Refining an antibody Fv against a viral tail protein

Target, a tail protein from a viral metagenome: MVKSVERRYGWETTSFRNKEGVLHNTRGPAIKTDYGGGQWDRTWYASGLRHRAGGPAEENSDGRQWWYTHGKLHRTDGPAVTFPEGNAVGHQFWIDGVPYTKEAFDLQAALMNLQIA

Starting antibody: VH: DVQLQESGPSLVKPSQTLSLTCSVTGDSINAFEWSWIRKFPGNRLEYMGYVNNEDGALYNPSLKSRISITRDTSKNQYYLDLNSVTTEDTATYYCANDRLDYWGQGTLVTVSA VL: DIVLTQSPATLSVTPGNSVSLSCRASQSIGSSLHWYQQKSHESPRLLIKAAKFRLSGIPSRFSGSGSGTDFTLSINSVETEDFGMYFCQQNYVTHWTFGGGTKLEIK

The predicted pose of the binder on its target:
Amino acid sequence: MVKSVERRYGWETTSFRNKEGVLHNTRGPAIKTDYGGGQWDRTWYASGLRHRAGGPAEENSDGRQWWYTHGKLHRTDGPAVTFPEGNAVGHQFWIDGVPYTKEAFDLQAALMNLQIA
Amino acid sequence: DVQLQESGPSLVKPSQTLSLTCSVTGDSINAFEWSWIRKFPGNRLEYMGYVNNEDGALYNPSLKSRISITRDTSKNQYYLDLNSVTTEDTATYYCANDRLDYWGQGTLVTVSA
Amino acid sequence: DIVLTQSPATLSVTPGNSVSLSCRASQSIGSSLHWYQQKSHESPRLLIKAAKFRLSGIPSRFSGSGSGTDFTLSINSVETEDFGMYFCQQNYVTHWTFGGGTKLEIK
């Protein structure tokens, strides 16, 4: 795993790549940027695809959180796309890259959880 | 340093498929996810969609029934196919990476009978 | 869709003067707003990322401010090479959108 650090006007980006040269980190975000002043972005990748088990694979200091599994928006225990409290944009529900209404999501997630069990 | 260059026809007839190629040099196509953007006459920009490293794509909903973005890692290229074009698809088409900080030079495609 | 409304549509300025360009989002997008410059016959160039952070190589006369719904690109002491189109863009939701643009032209 290769770490790279790049500094620009008042910000720093750290990236981690595997030996094939694609973004990859199993122990943390594969790319993270610190803009200073408490502003930041973090993104998790596994073998070049956005991915994180047990958490959002894309998040920032504004509180935006997007969940991915193997490059696809995905979450079965809640919305895959969430926003800070008080935002007018509603949360979004995605399973395996397919968007769902809340109602359709609840049915689909229940079916998938029964199949896993 | 990453370089992108669009190529394809400058004229397409209505109802045909608009097909463009983006050639990537200076890095592997696997290093990024890749986008298509177009600029209409009158300077309006539209994000068309992107393709990821497993050939999954996310498309602009207004184009979803007509658009395909694909890639060929052996040629280090990715592609735009836009079906059933009309004169309203006349635009300059740009390829770009997923962060929109590397852009091609753009190619004007005119849709005319 | 998140609509980005840029104003004014055209801004005429004498070089040396300062200007402010507005971008207003139809809903809060936090700081997920980016500014691009496009000169005639060129590709868009990213100027400002995340509302206020200049990219490497962008002159210090460019600055961005705002969060939520109201964003401003400021150019202090406009130079002749600054004339062209300016676009804002949001990546807050999955469907990315651009503003309608502001044309900066010589008065």
């Amino acid at each position: 795993m290769v770490k790279s650090v790049e500094r620009r006007y008042g910000w720093e980006t750290t990236s981690f790549r595997n030996k094939e040269g694609v973004l990859h980190n199993t122990r943390g975000p594969a790319i993270k940027t610190d803009y200073g002043g408490g502003q930041w972005d973090r993104t998790w990748y596994a073998s070049g695809l956005r991915h994180r088990a047990g958490g959002p694979a894309e998040e920032n200091s504004d509180g935006r959180q997007w969940w991915y599994t193997h490059g696809k928006l995905h979450r079965t225990d809640g919305p895959a796309v969430t926003f800070p409290e008080g935002n007018a944009v509603g949360h979004q529900f995605w399973i395996d890259g397919v968007p769902y209404t809340k109602e359709a999501f609840d049915l689909q997630a229940a079916l998938m959880n029964l199949q896993i069990a | 340093d990453v370089q992108l260059q669009e190529s394809g026809p400058s004229l397409v007839k209505p109802s045909q498929t608009l097909s463009l190629t983006c050639s990537v040099t200076g890095d592997s196509i696997n290093a990024f996810e890749w986008s298509w953007i177009r600029k209409f006459p009158g300077n309006r920009l539209e994000y068309m969609g992107y393709v990821n490293n497993e050939d999954g794509a996310l498309y602009n909903p207004s184009l979803k029934s007509r658009i395909s973005i694909t890639r060929d890692t052996s040629k280090n290229q990715y592609y735009l196919d836009l079906n059933s074009v009309t004169t309203e698809d006349t635009a300059t088409y740009y390829c770009a990476n997923d962060r929109l900080d590397y852009w091609g030079q753009g190619t004007l495609v005119t849709v005319s009978a | 869709d998140i609509v980005l409304t840029q104003s004014p549509a055209t801004l005429s300025v004498t070089p040396g003067n300062s200007v402010s360009l507005s971008c207003r989002a139809s809903q809060s997008i936090g700081s997920s707003l980016h500014w691009y410059q496009q000169k005639s016959h060129e590709s868009p160039r990213l100027l400002i990322k995340a509302a206020k952070f200049r990219l490497s190589g962008i002159p210090s006369r460019f600055s961005g401010s705002g969060s939520g719904t109201d964003f401003t690109l400021s150019i202090n002491s406009v130079e002749t090479e600054d004339f062209g189109m300016y676009f804002c863009q949001q990546n807050y939701v999955t469907h990315w959108t651009f503003g309608g643009g502001t044309k900066l032209e010589i008065k």

Numbering is sequential along each chain, without an antibody scheme. Antibody residues are marked heavy or light; all others belong to the target. Every structure and binding effect here is computed, and none is measured.

The site mixes charged and hydrophobic patches. Heavy E33 and heavy D98 form salt bridges with R50. Light F53 and light L55 rest against W11, while light Y92 lies across R64, F83 and N87. Each candidate is made from, and compared with, the parent sequence, meaning the best design so far.

1. Problem: Light G30, in CDR-L1, grazes D62. How does light G30S look for binding? Solution: Poor; predicted binding deteriorates. The candidate cannot be placed reliably on the target, so its contacts offer no explanation.

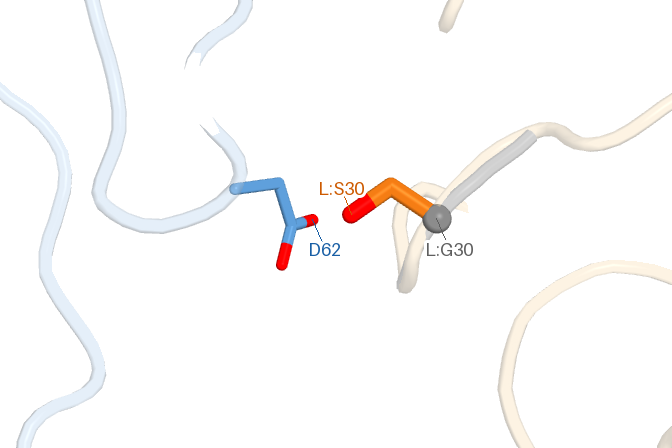
Light G30S beside target D62, overlaid on the parent's pose, with the old side chain gray, the new one orange and the target blue. The close-ups each come from a single predicted structure, whose polar contacts are dashed; the discussion ignores those that don't recur across predictions.

2. Problem: Light R54, in CDR-L2, makes marginal contact with Y9 and W11. Assume light R54Y is introduced. Is binding predicted to drop? Solution: Yes, it is. The binding geometry becomes uncertain, leaving no evidence that a ring in place of the charge engages these aromatic neighbours.

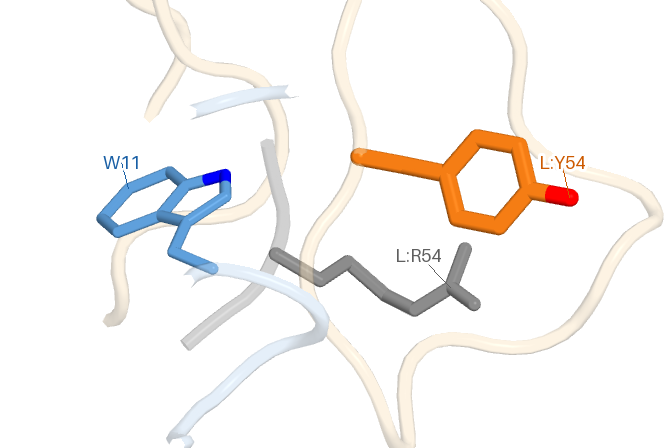
Light R54Y near target W11.

3. Problem: Light Y92, in CDR-L3, contacts R64 and F83 and hydrogen-bonds to N87. What is the predicted effect of light Y92K on binding? Solution: Negative. No dependable arrangement emerges. Lysine lacks the ring's broad surface, and its positive charge may repel R64.

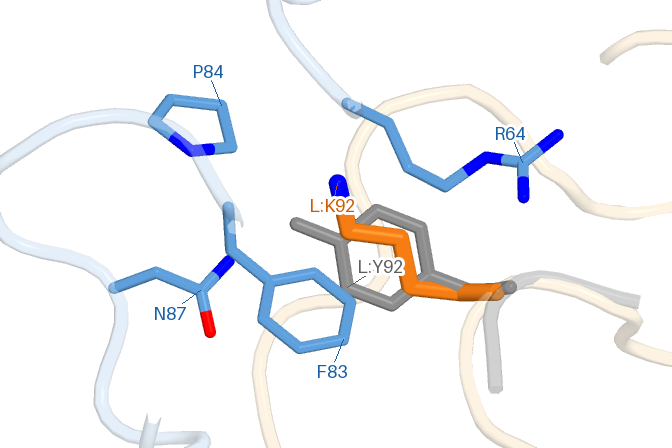
Light Y92K overlaid on the parent's pose, with target R64, F83, P84 and N87.

4. Problem: Light G30K puts a long, positive side chain where glycine skims D62. Rate it as positive, negative or null for affinity. Solution: Negative, by prediction. A salt bridge with D62 is chemically plausible, but the modelled complex is too uncertain to show one or to explain the loss.

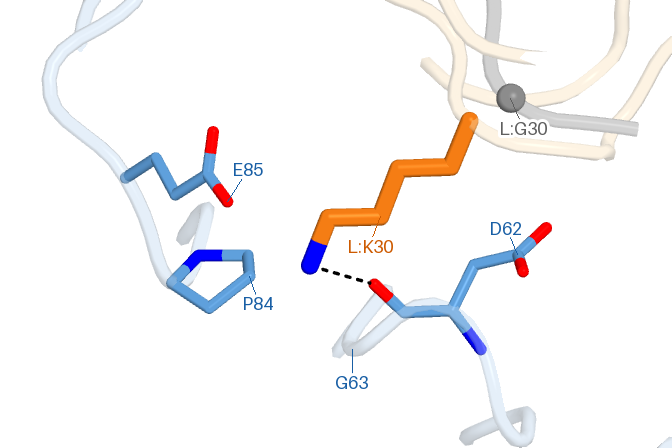
Light G30K with target D62, G63, P84 and E85.

5. Problem: Heavy E33, in CDR-H1, forms a salt bridge with R50. How would you characterise the impact of heavy E33I on the bound state? Solution: It is predicted to be destabilised. The antibody's placement is unclear, but isoleucine cannot pair with arginine's charge, which probably accounts for the loss.

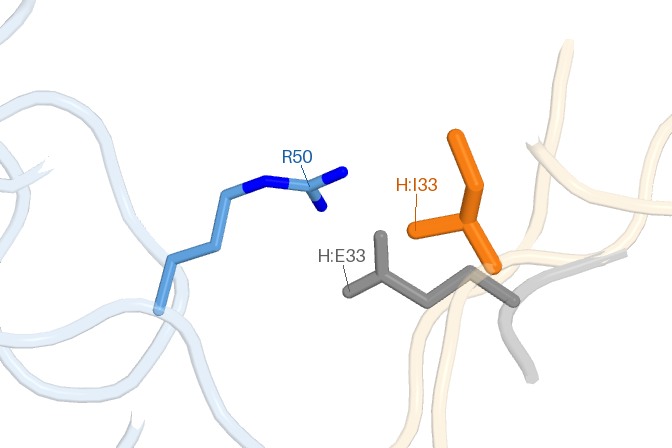
Heavy E33I overlaid on the parent's pose, with target R50.

6. Problem: In CDR-L1, light Q27 rests against V89 and light G30 grazes D62. How does light Q27I/G30S look for binding? Solution: Promising: predicted binding improves, and this becomes the parent sequence. Isoleucine keeps the V89 contact, and serine settles against D62. Hydrogen bonds appear from heavy D101 and the light S56 backbone to Y9, and from light S32 to R64, while light S31 loses its backbone bond to D62. Isoleucine plausibly suits hydrophobic V89, but it is untested alone and the serine alone fares worse, so the gain belongs to the pair.

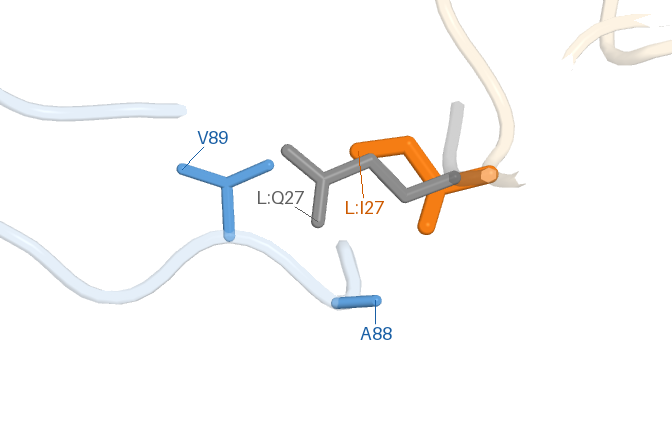
Light Q27I with target A88 and V89.

7. Problem: Heavy F32, in CDR-H1, has no consistent target contact. Assume heavy F32L is introduced. Is binding predicted to drop? Solution: No, it is predicted to rise greatly, and the change joins the parent sequence. The antibody repositions, with leucine against I31. Heavy N30 leaves V22 for T13 and a hydrogen bond to E6. Heavy I29 replaces heavy A31 in making a backbone bond to R17, and heavy N53 loses its bond to G48. The smaller, branched side chain may permit a fit that the ring obstructs.

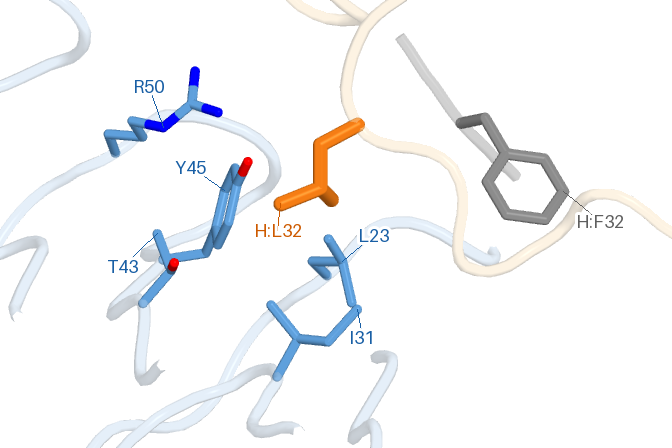
Heavy F32L, with the designs superimposed, among target L23, I31, T43, Y45 and R50.

8. Problem: Heavy L32 now sits against I31. What is the predicted effect of heavy L32S on binding? Solution: Negative, and strongly so. Serine finds no lasting partner, and the antibody moves. Heavy N52 gains a bond to the G71 backbone and light S30 meets D62, but CDR-H1 loses its contacts with R17, E6 and T13. Serine is probably too small and polar to anchor the loop.

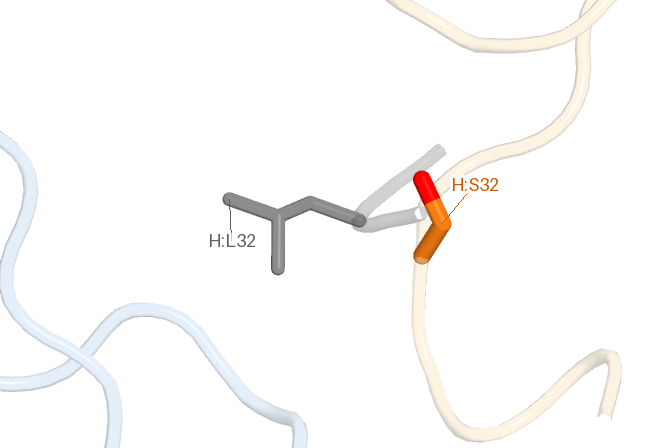
Heavy L32S, with the designs superimposed.

9. Problem: Heavy N52, in CDR-H2, brushes R50. Rate heavy N52D as positive, negative or null for affinity. Solution: Negative, with a large predicted loss. Aspartate makes no stable contact despite its complementary charge, the antibody shifts, and light Y92 parts from V89. Repulsion from acidic heavy E33 or heavy E54 might contribute, though the contacts do not establish this.

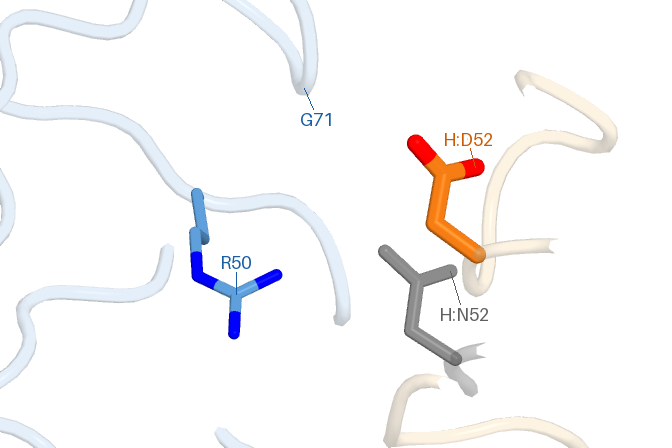
Heavy N52D with target R50 and G71.

10. Problem: Heavy I29 bonds to R17 through its backbone, and heavy L32 contacts I31. How does heavy I29V/L32H affect the bound state? Solution: It is predicted to be greatly destabilised, with no trustworthy geometry. Polar histidine may suit I31 poorly, but its effect cannot be separated from the valine's.

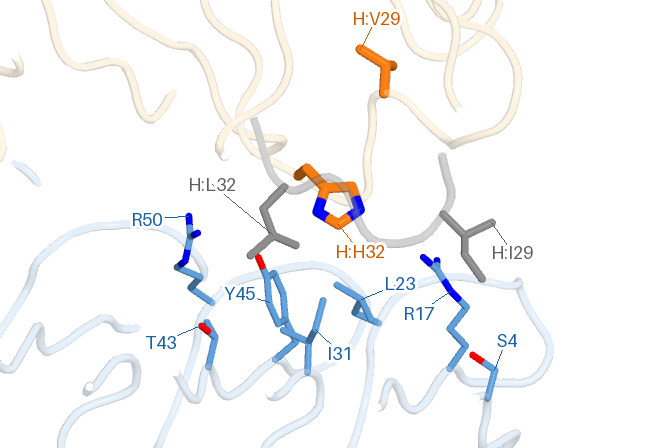
Heavy I29V/L32H with target S4, R17, L23, I31, T43, Y45 and R50.

11. Problem: Heavy L32 meets I31, while light N91, in CDR-L3, makes a backbone hydrogen bond to R64. How does heavy L32G/light N91D look for binding? Solution: Very poor; predicted binding deteriorates sharply. The new contacts are unresolved. Glycine removes a hydrophobic side chain and aspartate adds a charge, and either or both could be responsible.

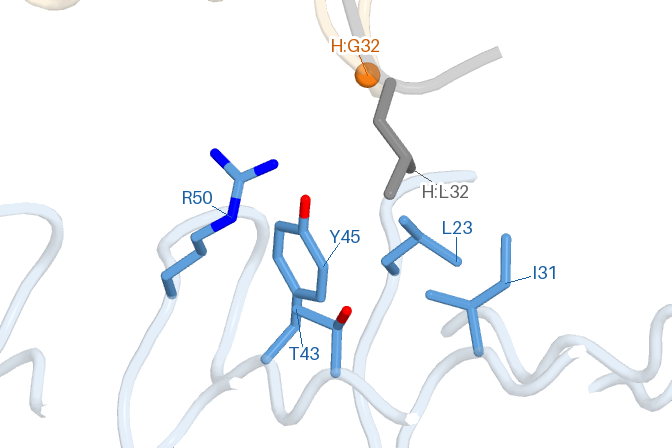
Heavy L32G overlaid on the parent's pose, with target L23, I31, T43, Y45 and R50.

12. Problem: Light Y92 now touches R64, F83, P84, N87 and V89, hydrogen-bonding to N87 and, through its backbone, to R64. Assume light Y92F is introduced. Is binding predicted to drop? Solution: Yes, steeply, and the antibody has no clear placement. Only the hydroxyl is removed, which suggests that its hydrogen bonding or polarity matters and the ring alone is insufficient.

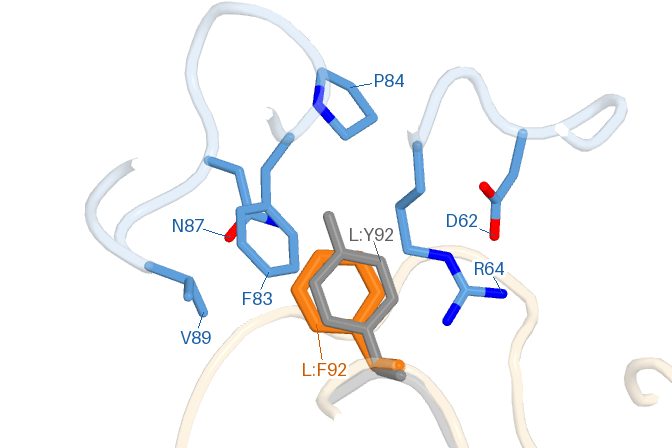
Light Y92F overlaid on the parent's pose, with target D62, R64, F83, P84, N87 and V89.

13. Problem: Light F53, in CDR-L2, lies against G37 and Q39. What is the predicted effect of light F53N on binding? Solution: Positive, and the change enters the parent sequence. Asparagine hydrogen-bonds to the G37 backbone. Heavy D101 gains contact with W11 and light S30 with D62, while light S56 adds a bond to the Y9 backbone. This glycine-rich stretch of the target probably offers accessible backbone groups that suit a small amide better than a ring.

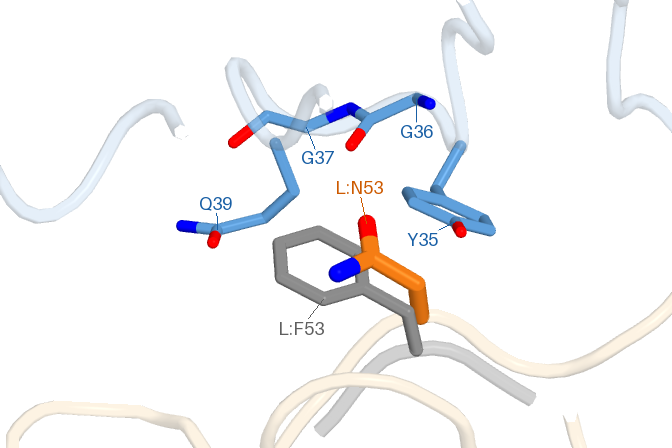
Light F53N with target Y35, G36, G37 and Q39.

14. Problem: Heavy L32W puts a large aromatic group where leucine meets I31. Rate it as positive, negative or null for affinity. Solution: Strongly negative, by prediction. No reliable complex results. Since phenylalanine also trails leucine, bulky rings probably fit badly here.

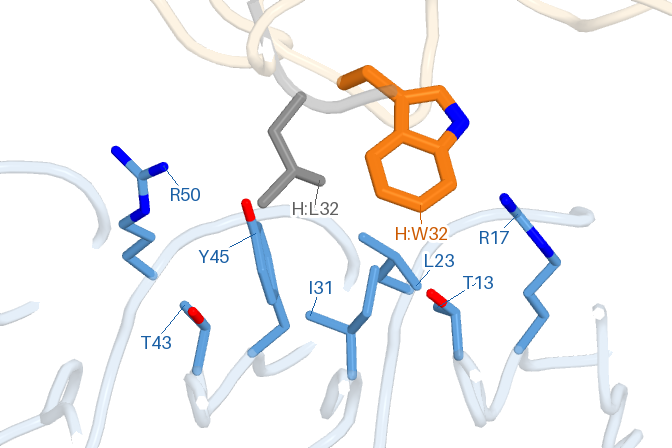
Heavy L32W with target T13, R17, L23, I31, T43, Y45 and R50.

15. Problem: Heavy I29 holds R17 by a backbone bond, and heavy L32 leans on I31. How would you characterise the impact of heavy I29W/L32H on the bound state? Solution: The modelled bound state is much less stable. Tryptophan only grazes E6, histidine hydrogen-bonds to R50, and heavy R99 no longer sits near the similarly charged R8. Losing the R17 and I31 contacts may outweigh the new bond and reduced repulsion, though neither change can be blamed alone.

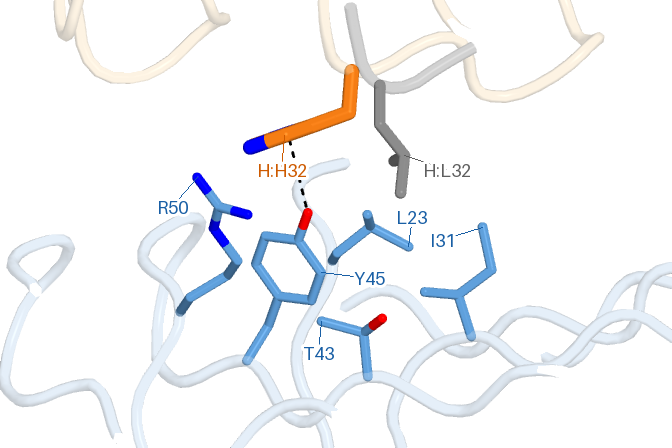
Heavy L32H with target L23, I31, T43, Y45 and R50.

The best design overall is candidate 13, which carries heavy F32L and light Q27I/G30S/F53N. It is predicted to bind far better than the starting antibody, and its interface is modelled with confidence.

Final antibody: VH: DVQLQESGPSLVKPSQTLSLTCSVTGDSINALEWSWIRKFPGNRLEYMGYVNNEDGALYNPSLKSRISITRDTSKNQYYLDLNSVTTEDTATYYCANDRLDYWGQGTLVTVSA VL: DIVLTQSPATLSVTPGNSVSLSCRASISISSSLHWYQQKSHESPRLLIKAAKNRLSGIPSRFSGSGSGTDFTLSINSVETEDFGMYFCQQNYVTHWTFGGGTKLEIK

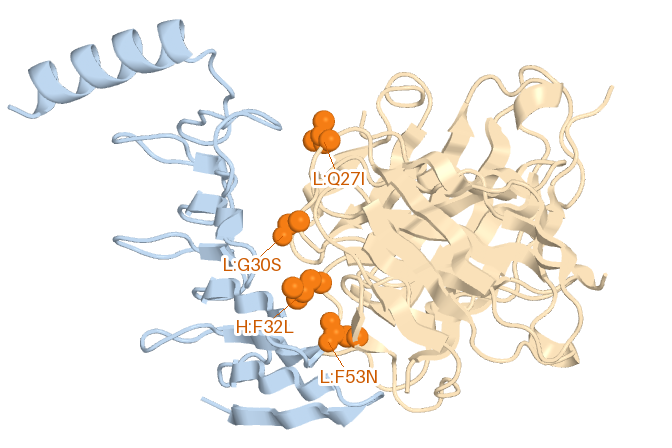
The final complex, with the target pale blue, the antibody pale orange and side chains that differ from the start as orange spheres.

On the heavy chain, the predictions favor a medium-sized aliphatic residue at position 32, with leucine against I31. Beside it, heavy I29 bonds to R17 and heavy N30 to E6 and S15. Acidic side chains meet the target's arginines: heavy E33 and heavy E54 pair with R50, and heavy D101 with R8.

On the light chain, they favor tyrosine at position 92 against R64 and F83. Its hydroxyl appears to matter, although the N87 bond is absent from the final contacts. They also favor a small amide at light 53 for the G37 backbone, and hydrophobic light I27 together with small, polar light S30, facing V89 and D62 respectively. Light L55 and light S56 help cover the Y9 and W11 patch, though neither is varied here.

The predictions argue against small or aromatic residues at heavy 32, isoleucine at heavy 33, tyrosine at light 54, and lysine or phenylalanine at light 92. They also caution against adding a charge merely because an opposite one lies nearby, as with light G30K and heavy N52D.